Side-chain preferences in a minibinder for a PqqD family protein

A tyrosine near the C-terminus marks the binding site on the target, a PqqD family protein from Enterocloster aldenensis. The site also spans a helix bearing both leucines and acidic residues. The binder is a 93-residue miniprotein. All structures and binding outcomes described here are computed, and none is measured.

Target sequence: MCDILEKERAEGKAEGKAEGMAEGIAAFILDNLEEHKTEEQILAKLVKRFSLSREEAGKYLAEYVPKD

Starting binder: SLSLSKLKFSKKMLKALVARAVRKARRQGIESTEDFAEHVREKQIKMSKALGGDPVFNSVMDNIIDIILNSESIDEARAKALAYIEEFFAANA

Here is the predicted structure of the unmutated complex.
């Protein structure tokens, strides 16, 4: 198999995985907001479910919910 | 950024609601903009309840749904809805 084809396949797979994870995080945040979970509850779940640091989880959540 | 206004929703929230509705429509083999608009309305209703019935959110989502209903395909509807979202936040910057 050509090295170029393998490289393109790996790059496509990595991009698809990253997009899927971001979409999963978005869906998870929206679902929990619709269920009236608190920001602290959502942060804890993001850390656990997606193996994020608290700082990373906070950045994701802030993209969807404006702070006062 | 809308730091001078107290919007209860973000650009990213609106884009995600549209994207999720598109994914659902594609999984179901839906090609009708009317059925796509129904999926977006479902997301609007659930999120509106979470936002306390916010009238600005509902007005923006109503406009998105109108755009979808006046589009000829789901791909056109998605593109126009996303463009409208960008324009809304640019106008309120």
């Amino acid at each position: 198999m050509c090295d170029i084809l393998e490289k393109e396949r790996a790059e496509g797979k990595a991009e698809g995985k990253a997009e899927g994870m971001a979409e999963g995080i978005a869906a998870f945040i929206l679902d929990n907001l619709e269920e009236h979970k608190t920001e602290e509850q959502i942060l804890a779940k993001l850390v656990k479910r997606f193996s994020l640091s608290r700082e990373e989880a906070g950045k994701y959540l802030a993209e969807y919910v404006p702070k006062d | 950024s809308l730091s001078l206004s107290k919007l209860k929703f973000s650009k990213k929230m609106l884009k995600a609601l549209v994207a999720r509705a598109v994914r659902k429509a594609r999984r179901q083999g839906i090609e009708s903009t009317e059925d796509f608009a129904e999926h977006v309305r479902e997301k609007q209703i659930k999120m509106s309840k979470a936002l306390g019935g916010d009238p600005v959110f509902n007005s923006v989502m109503d406009n998105i749904i109108d755009i979808i209903l006046n589009s000829e395909s789901i791909d056109e509807a998605r593109a126009k809805a996303l463009a409208y979202i960008e324009e809304f936040f640019a106008a309120n910057a």

Initially, binder Ser10, Lys12 and Met13 gather around that tyrosine, target Tyr64. On the binder's first helix, Leu17 meets target Leu30, while Arg20 and Arg23 pair with target Asp31 and Glu23. On its second, Met47 rests against target Leu30, Leu33 and Glu34, with Lys43 and Lys46 also engaging Glu34. Each design is built on, and compared with, the best so far, called the baseline. Mutations always refer to the binder.

For A16M/K46N, the predicted change in binding is a decrease. In the baseline, binder Ala16 grazes target Ala26, Leu30 and Tyr64, and Lys46 lies against target Glu34. The mutant has no reliable pose, so either added bulk or lost charge could be responsible.

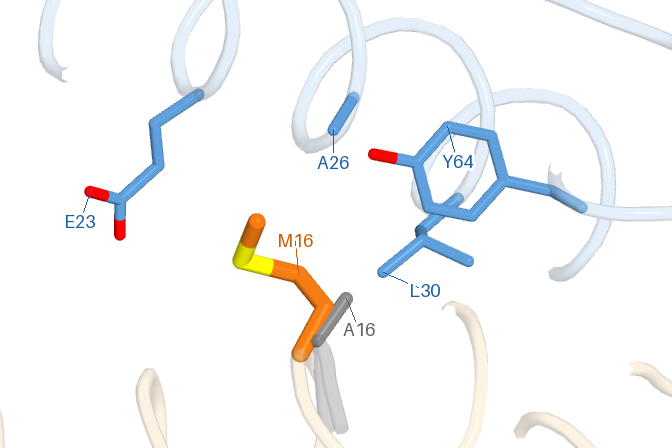
A16M beside target Ala26, Leu30 and Tyr64, with the old side chain gray, the new one orange and target residues blue. Dashes in these pictures mark polar contacts in a single prediction; the discussion ignores those that don't recur across predictions.

K8I/A16M renders the binder less potent in the prediction. Lys8, in the binder's N-terminal loop, only brushes target Pro66 beforehand, and again no dependable complex emerges. The shared methionine suggests crowding at position 16, although neither design isolates it.

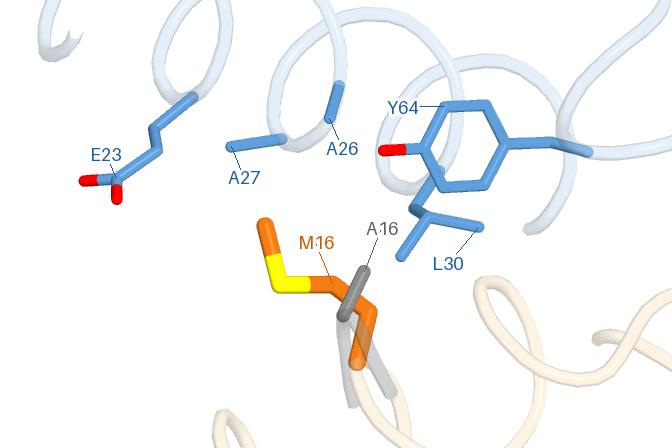
A16M with target Ala26, Ala27, Leu30 and Tyr64.

A50E is computed to be an affinity-reducing change. Ala50, on the binder's second helix, sits just within reach of target Leu33, Glu34 and His36. The glutamate variant cannot be placed with confidence, perhaps because it brings negative charge near Glu34.

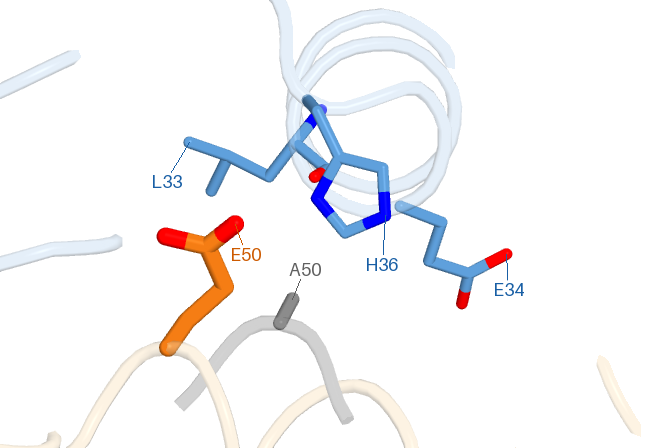
A50E with target Leu33, Glu34 and His36.

M13A/K43L may well bind less tightly than the baseline, according to the modelling. It removes both the methionine lying against target Tyr64 and the lysine paired with target Glu34. With no trustworthy pose, their contributions cannot be separated.

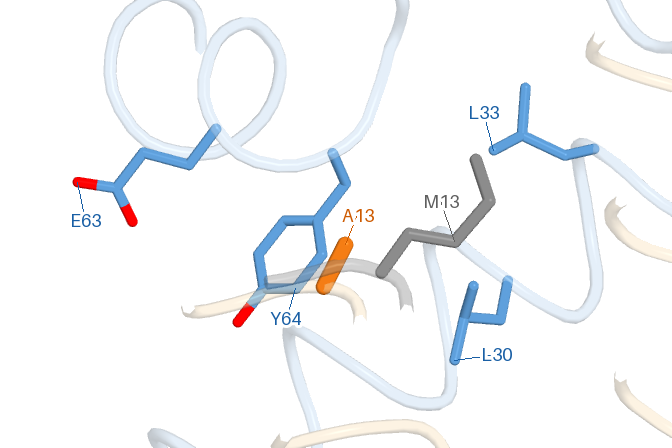
M13A with target Leu30, Leu33, Glu63 and Tyr64.

K8R brings essentially no change in predicted binding. The lysine skims target Pro66, and the arginine does little more with Val65 and Pro66. Both remain peripheral in this pose.

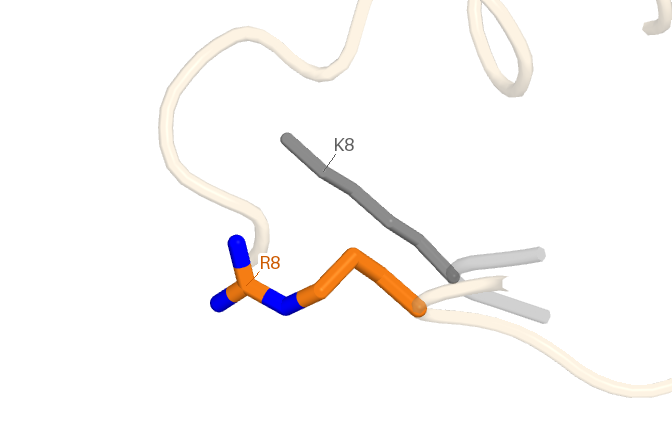
K8R, with no target residue near enough to be drawn.

A50R makes the binder more potent in the prediction. Where alanine hardly reaches the target, arginine lies along Leu33 and hydrogen-bonds to the backbone of Leu33 and Lys37. Its long chain and hydrogen-bond donors appear well suited to the carbonyls where this target helix gives way to a loop. This design becomes the baseline.

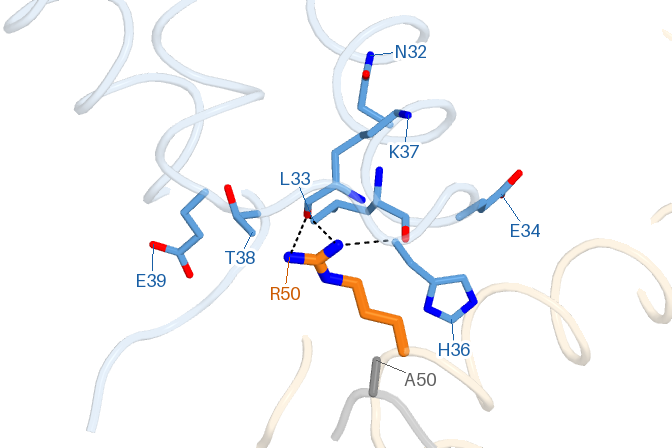
A50R with target Leu33, Glu34, His36 and Lys37.

K49E/L51M, on the second helix, is predicted to enhance affinity. Binder position 49 stays marginal to target His36, whereas Met51 reaches target Pro66, which leucine does not steadily contact. Binder Met13 also gains Pro66, and Lys8 forms a backbone-to-backbone hydrogen bond with target Lys67, while Ser10 loses Pro66 and its bond to the Tyr64 backbone. Better enclosure of the proline is a plausible cause, but neither mutation is tested alone. Both are carried forward.

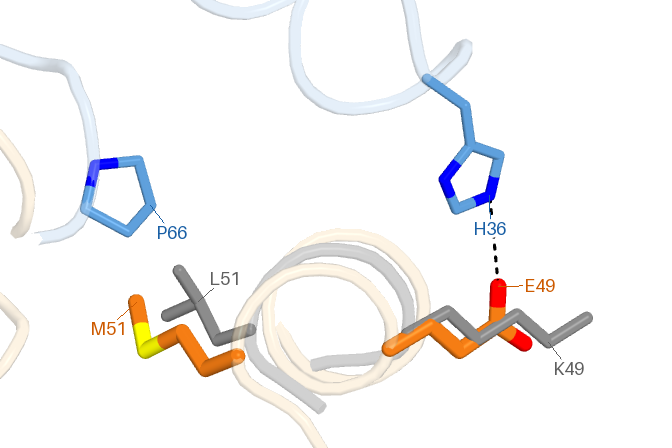
K49E/L51M with target His36 and Pro66.

A16K/K46R is expected to bind less tightly than this new baseline. Binder Ala16 now sits against target Leu30 and Tyr64; lysine keeps these contacts, adds Ala26 and forms a salt bridge with Glu23. Arg46 meets target Glu34 as Lys46 does. The contacts alone do not explain the decline.

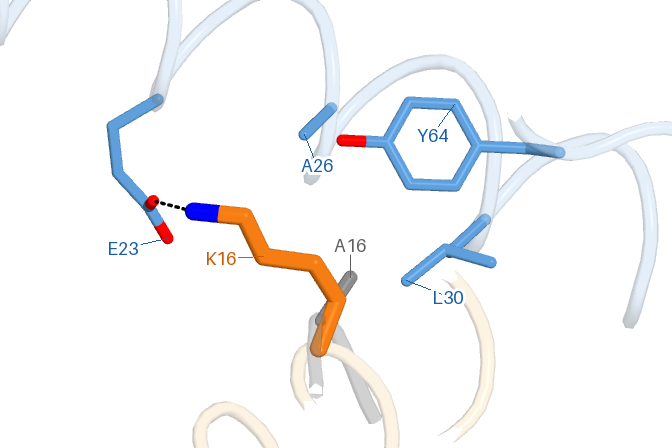
A16K with target Glu23, Ala26, Leu30 and Tyr64.

S10E/L17Q produces a large decrease in predicted binding, and no credible pose. Binder Ser10 had bonded to the backbone of target Glu63, and Leu17 had covered target Leu30. An acid beside a glutamate and an amide against a leucine could each be costly.

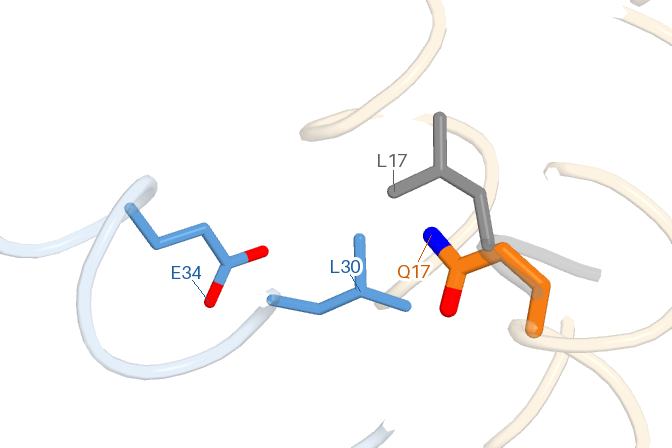
L17Q with target Leu30 and Glu34.

A16Y leaves the binder far less potent in the modelling. Tyrosine retains alanine's contacts with target Leu30 and Tyr64 and adds Ala26, while binder Glu49 settles against target His36. More contact need not mean a better fit, and the ring probably exceeds the room between the helices.

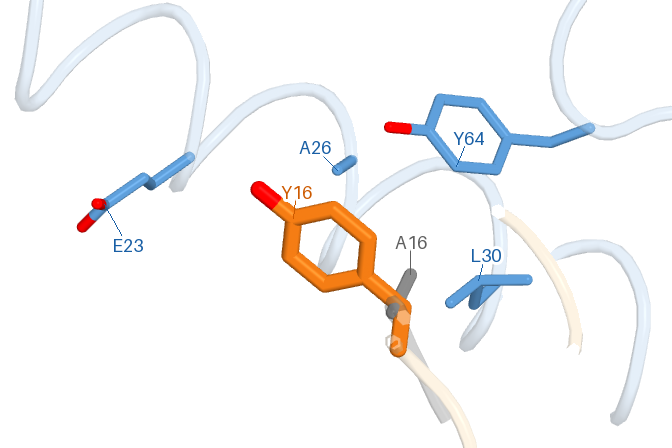
A16Y with target Ala26, Leu30 and Tyr64.

L7Q/R50F is computed to reduce affinity strongly. Binder loop position 7 remains at the fringe of target Lys67. Phe50 keeps arginine's contacts with target Leu33 and Pro66 but cannot make its hydrogen bonds, the likelier source of the loss. Binder Ala16 and Met47 also part from target Leu30 and Leu33, respectively.

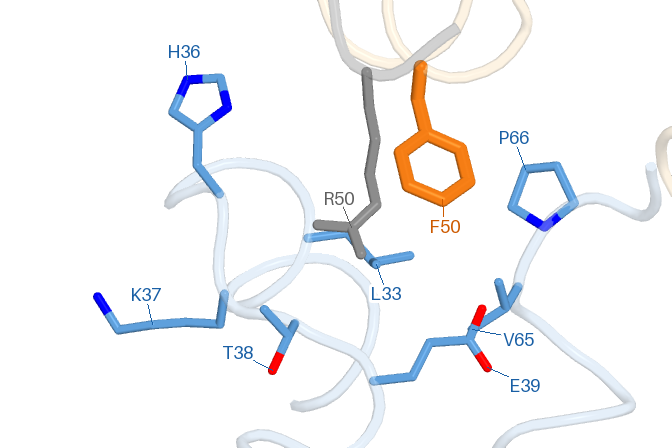
R50F with target Leu33, Lys37 and Pro66.

A19K/R50W is expected to bind much less tightly than the baseline. On the first helix, Lys19 pairs with target Glu23, where alanine has no steady contact. Trp50 meets target Leu33 and Val65 but lacks arginine's backbone bonds. Binder Met47 gains target Glu34, yet Lys8, Met13 and Ala16 lose Lys67, Pro66 and Tyr64, respectively. Both aromatic substitutions hint that nonpolar contact is insufficient at position 50, though neither is isolated.

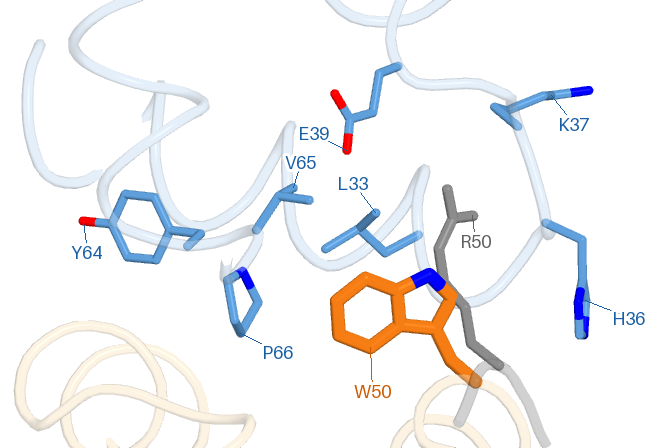
R50W with target Leu33, Lys37 and Val65.

For M13V, predicted binding decreases. Methionine spans target Tyr64 and Pro66, whereas valine reaches only the tyrosine, which binder Ala16 then ceases to contact. The shorter, branched side chain seems to underfill this space.

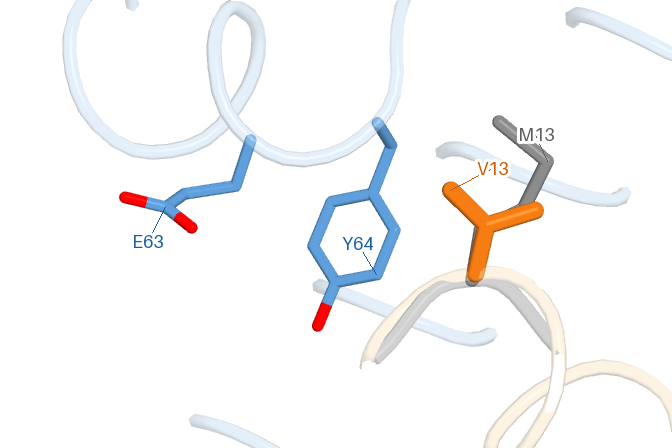
M13V with target Glu63 and Tyr64, the old binder superimposed on the new pose.

K12Y renders the binder much less potent in the prediction. Lysine, on the first helix, lies across target Glu63 and Tyr64, while tyrosine keeps only Tyr64. A flexible, positive side chain presumably suits the acidic neighbor better.

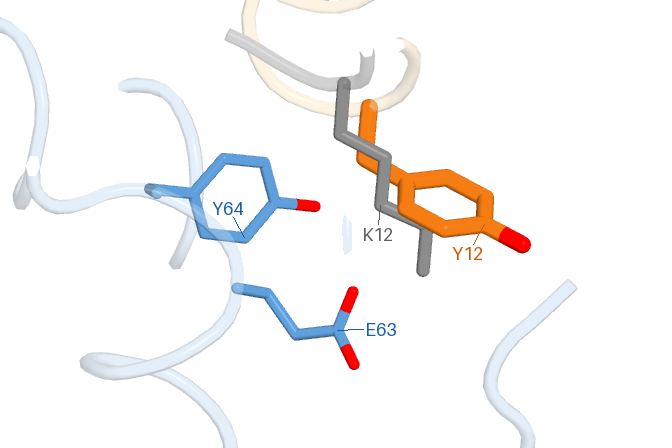
K12Y with target Glu63 and Tyr64.

A16K alone is modelled as a strongly affinity-reducing change. Lysine again adds target Ala26 and a Glu23 salt bridge to alanine's contacts with Leu30 and Tyr64. Methionine, tyrosine and lysine thus all accompany losses here, suggesting a size limit that a new ion pair cannot offset.

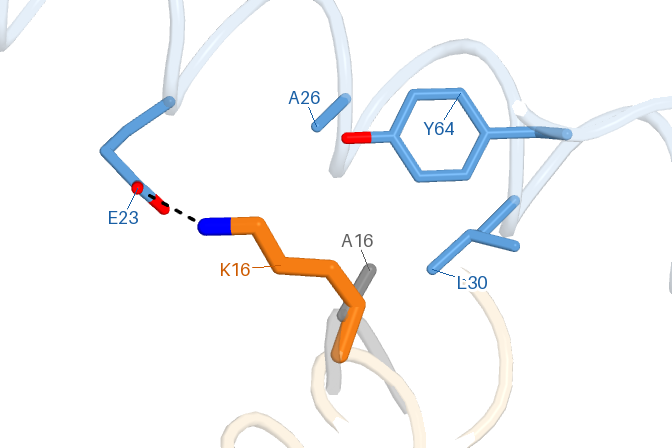
A16K with target Glu23, Ala26, Leu30 and Tyr64.

K8T is expected to bind about as tightly as the baseline. Threonine gives up lysine's packing against target Lys67 but preserves the hydrogen bond between the two backbones, which needs no particular side chain. The baseline stays unchanged.

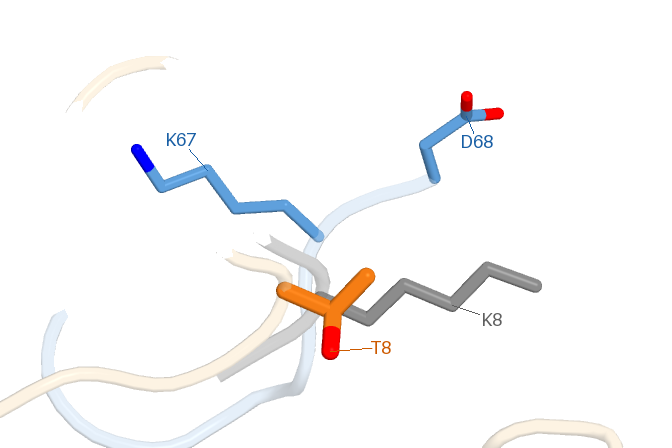
K8T with target Lys67 and Asp68.

M13F/R50N leaves predicted binding roughly level. Phe13 keeps target Pro66 and trades Tyr64 for Leu30. Asn50 retains only the bond to the target's Leu33 backbone. Elsewhere, binder Lys24 pairs with target Asp31 and Met47 gains Leu30. A large nonpolar residue at 13 and a polar donor at 50 may suffice, or gains may mask losses. Neither mutation is retained.

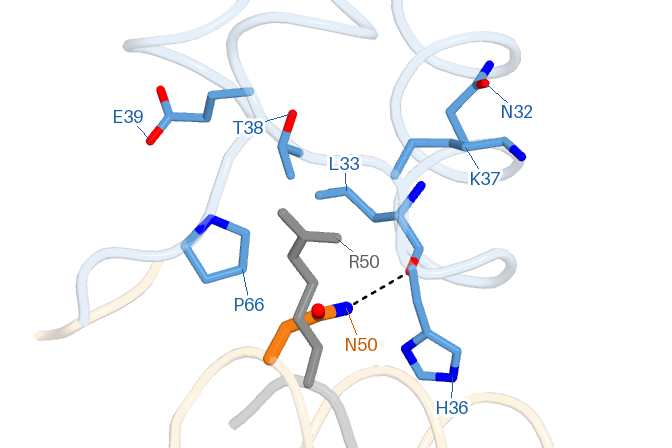
R50N with target Asn32, Leu33, Lys37 and Pro66.

M47E makes the binder far less potent in the prediction. Methionine rests on target Leu33 and Pro66, and its replacement yields no reliable complex. Burying a carboxylate on this nonpolar patch, close to target Glu34, is probably unfavorable.

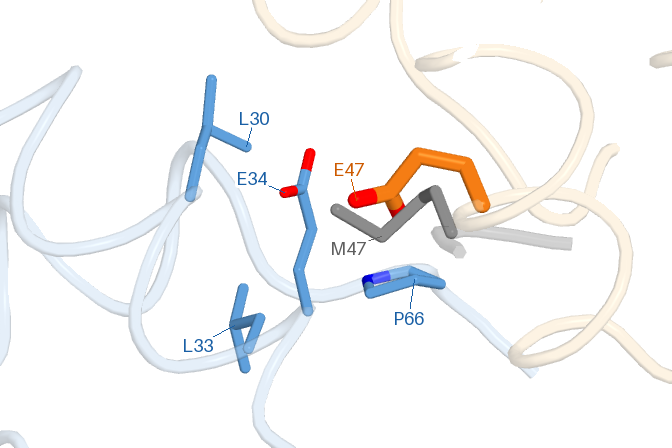
M47E with target Leu30, Leu33, Glu34 and Pro66.

K8R/K43N is predicted to enhance affinity greatly. Arg8 keeps lysine's contacts with target Lys67, adds another hydrogen bond to its backbone and pairs with target Asp68. Asn43 gives up the salt bridge to target Glu34, but binder Arg20 forms one instead. Arg20 and Met47 gain target Leu30 as Ala16 loses it. K8R was neutral on the starting binder, so the gain may depend on the loop's altered contacts, on K43N, or on both. The pair is retained.

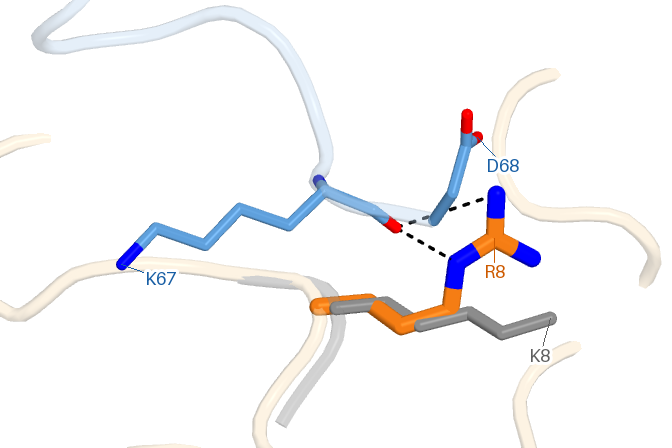
K8R with target Lys67 and Asp68.

This design, K8R/K43N/K49E/A50R/L51M relative to the start, is the best overall, with a confidently modelled interface and far stronger predicted binding than the starting binder.

Final binder: SLSLSKLRFSKKMLKALVARAVRKARRQGIESTEDFAEHVRENQIKMSERMGGDPVFNSVMDNIIDIILNSESIDEARAKALAYIEEFFAANA

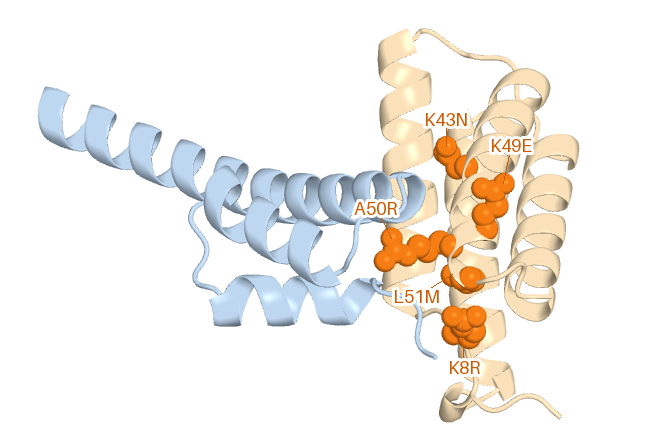
The final complex, with the target pale blue, the binder pale orange and side chains that differ from the start as orange spheres.

The predictions favor a nonpolar core over target Leu30, Leu33, Tyr64 and Pro66, supplied by binder Met13, Leu17, Met47 and Met51, with a small alanine at 16. Around it, they favor hydrogen bonds to the target backbone: from Arg50 to Leu33 and Lys37, from Ser10 to Glu63, and from position 8 to Lys67. Positive side chains complete the rim, with binder Lys12 at target Glu63, Arg20 at Asp31 and Glu34, Arg23 at Glu23 and Arg8 at Asp68, whereas the Lys43 salt bridge appears dispensable. They disfavor bulk at 16, short side chains at 13, tyrosine at 12 and glutamate at 47 or 50. On the evidence of paired mutations only, they also argue against aromatic rings at 50 and against combining an acid at 10 with a polar residue at 17.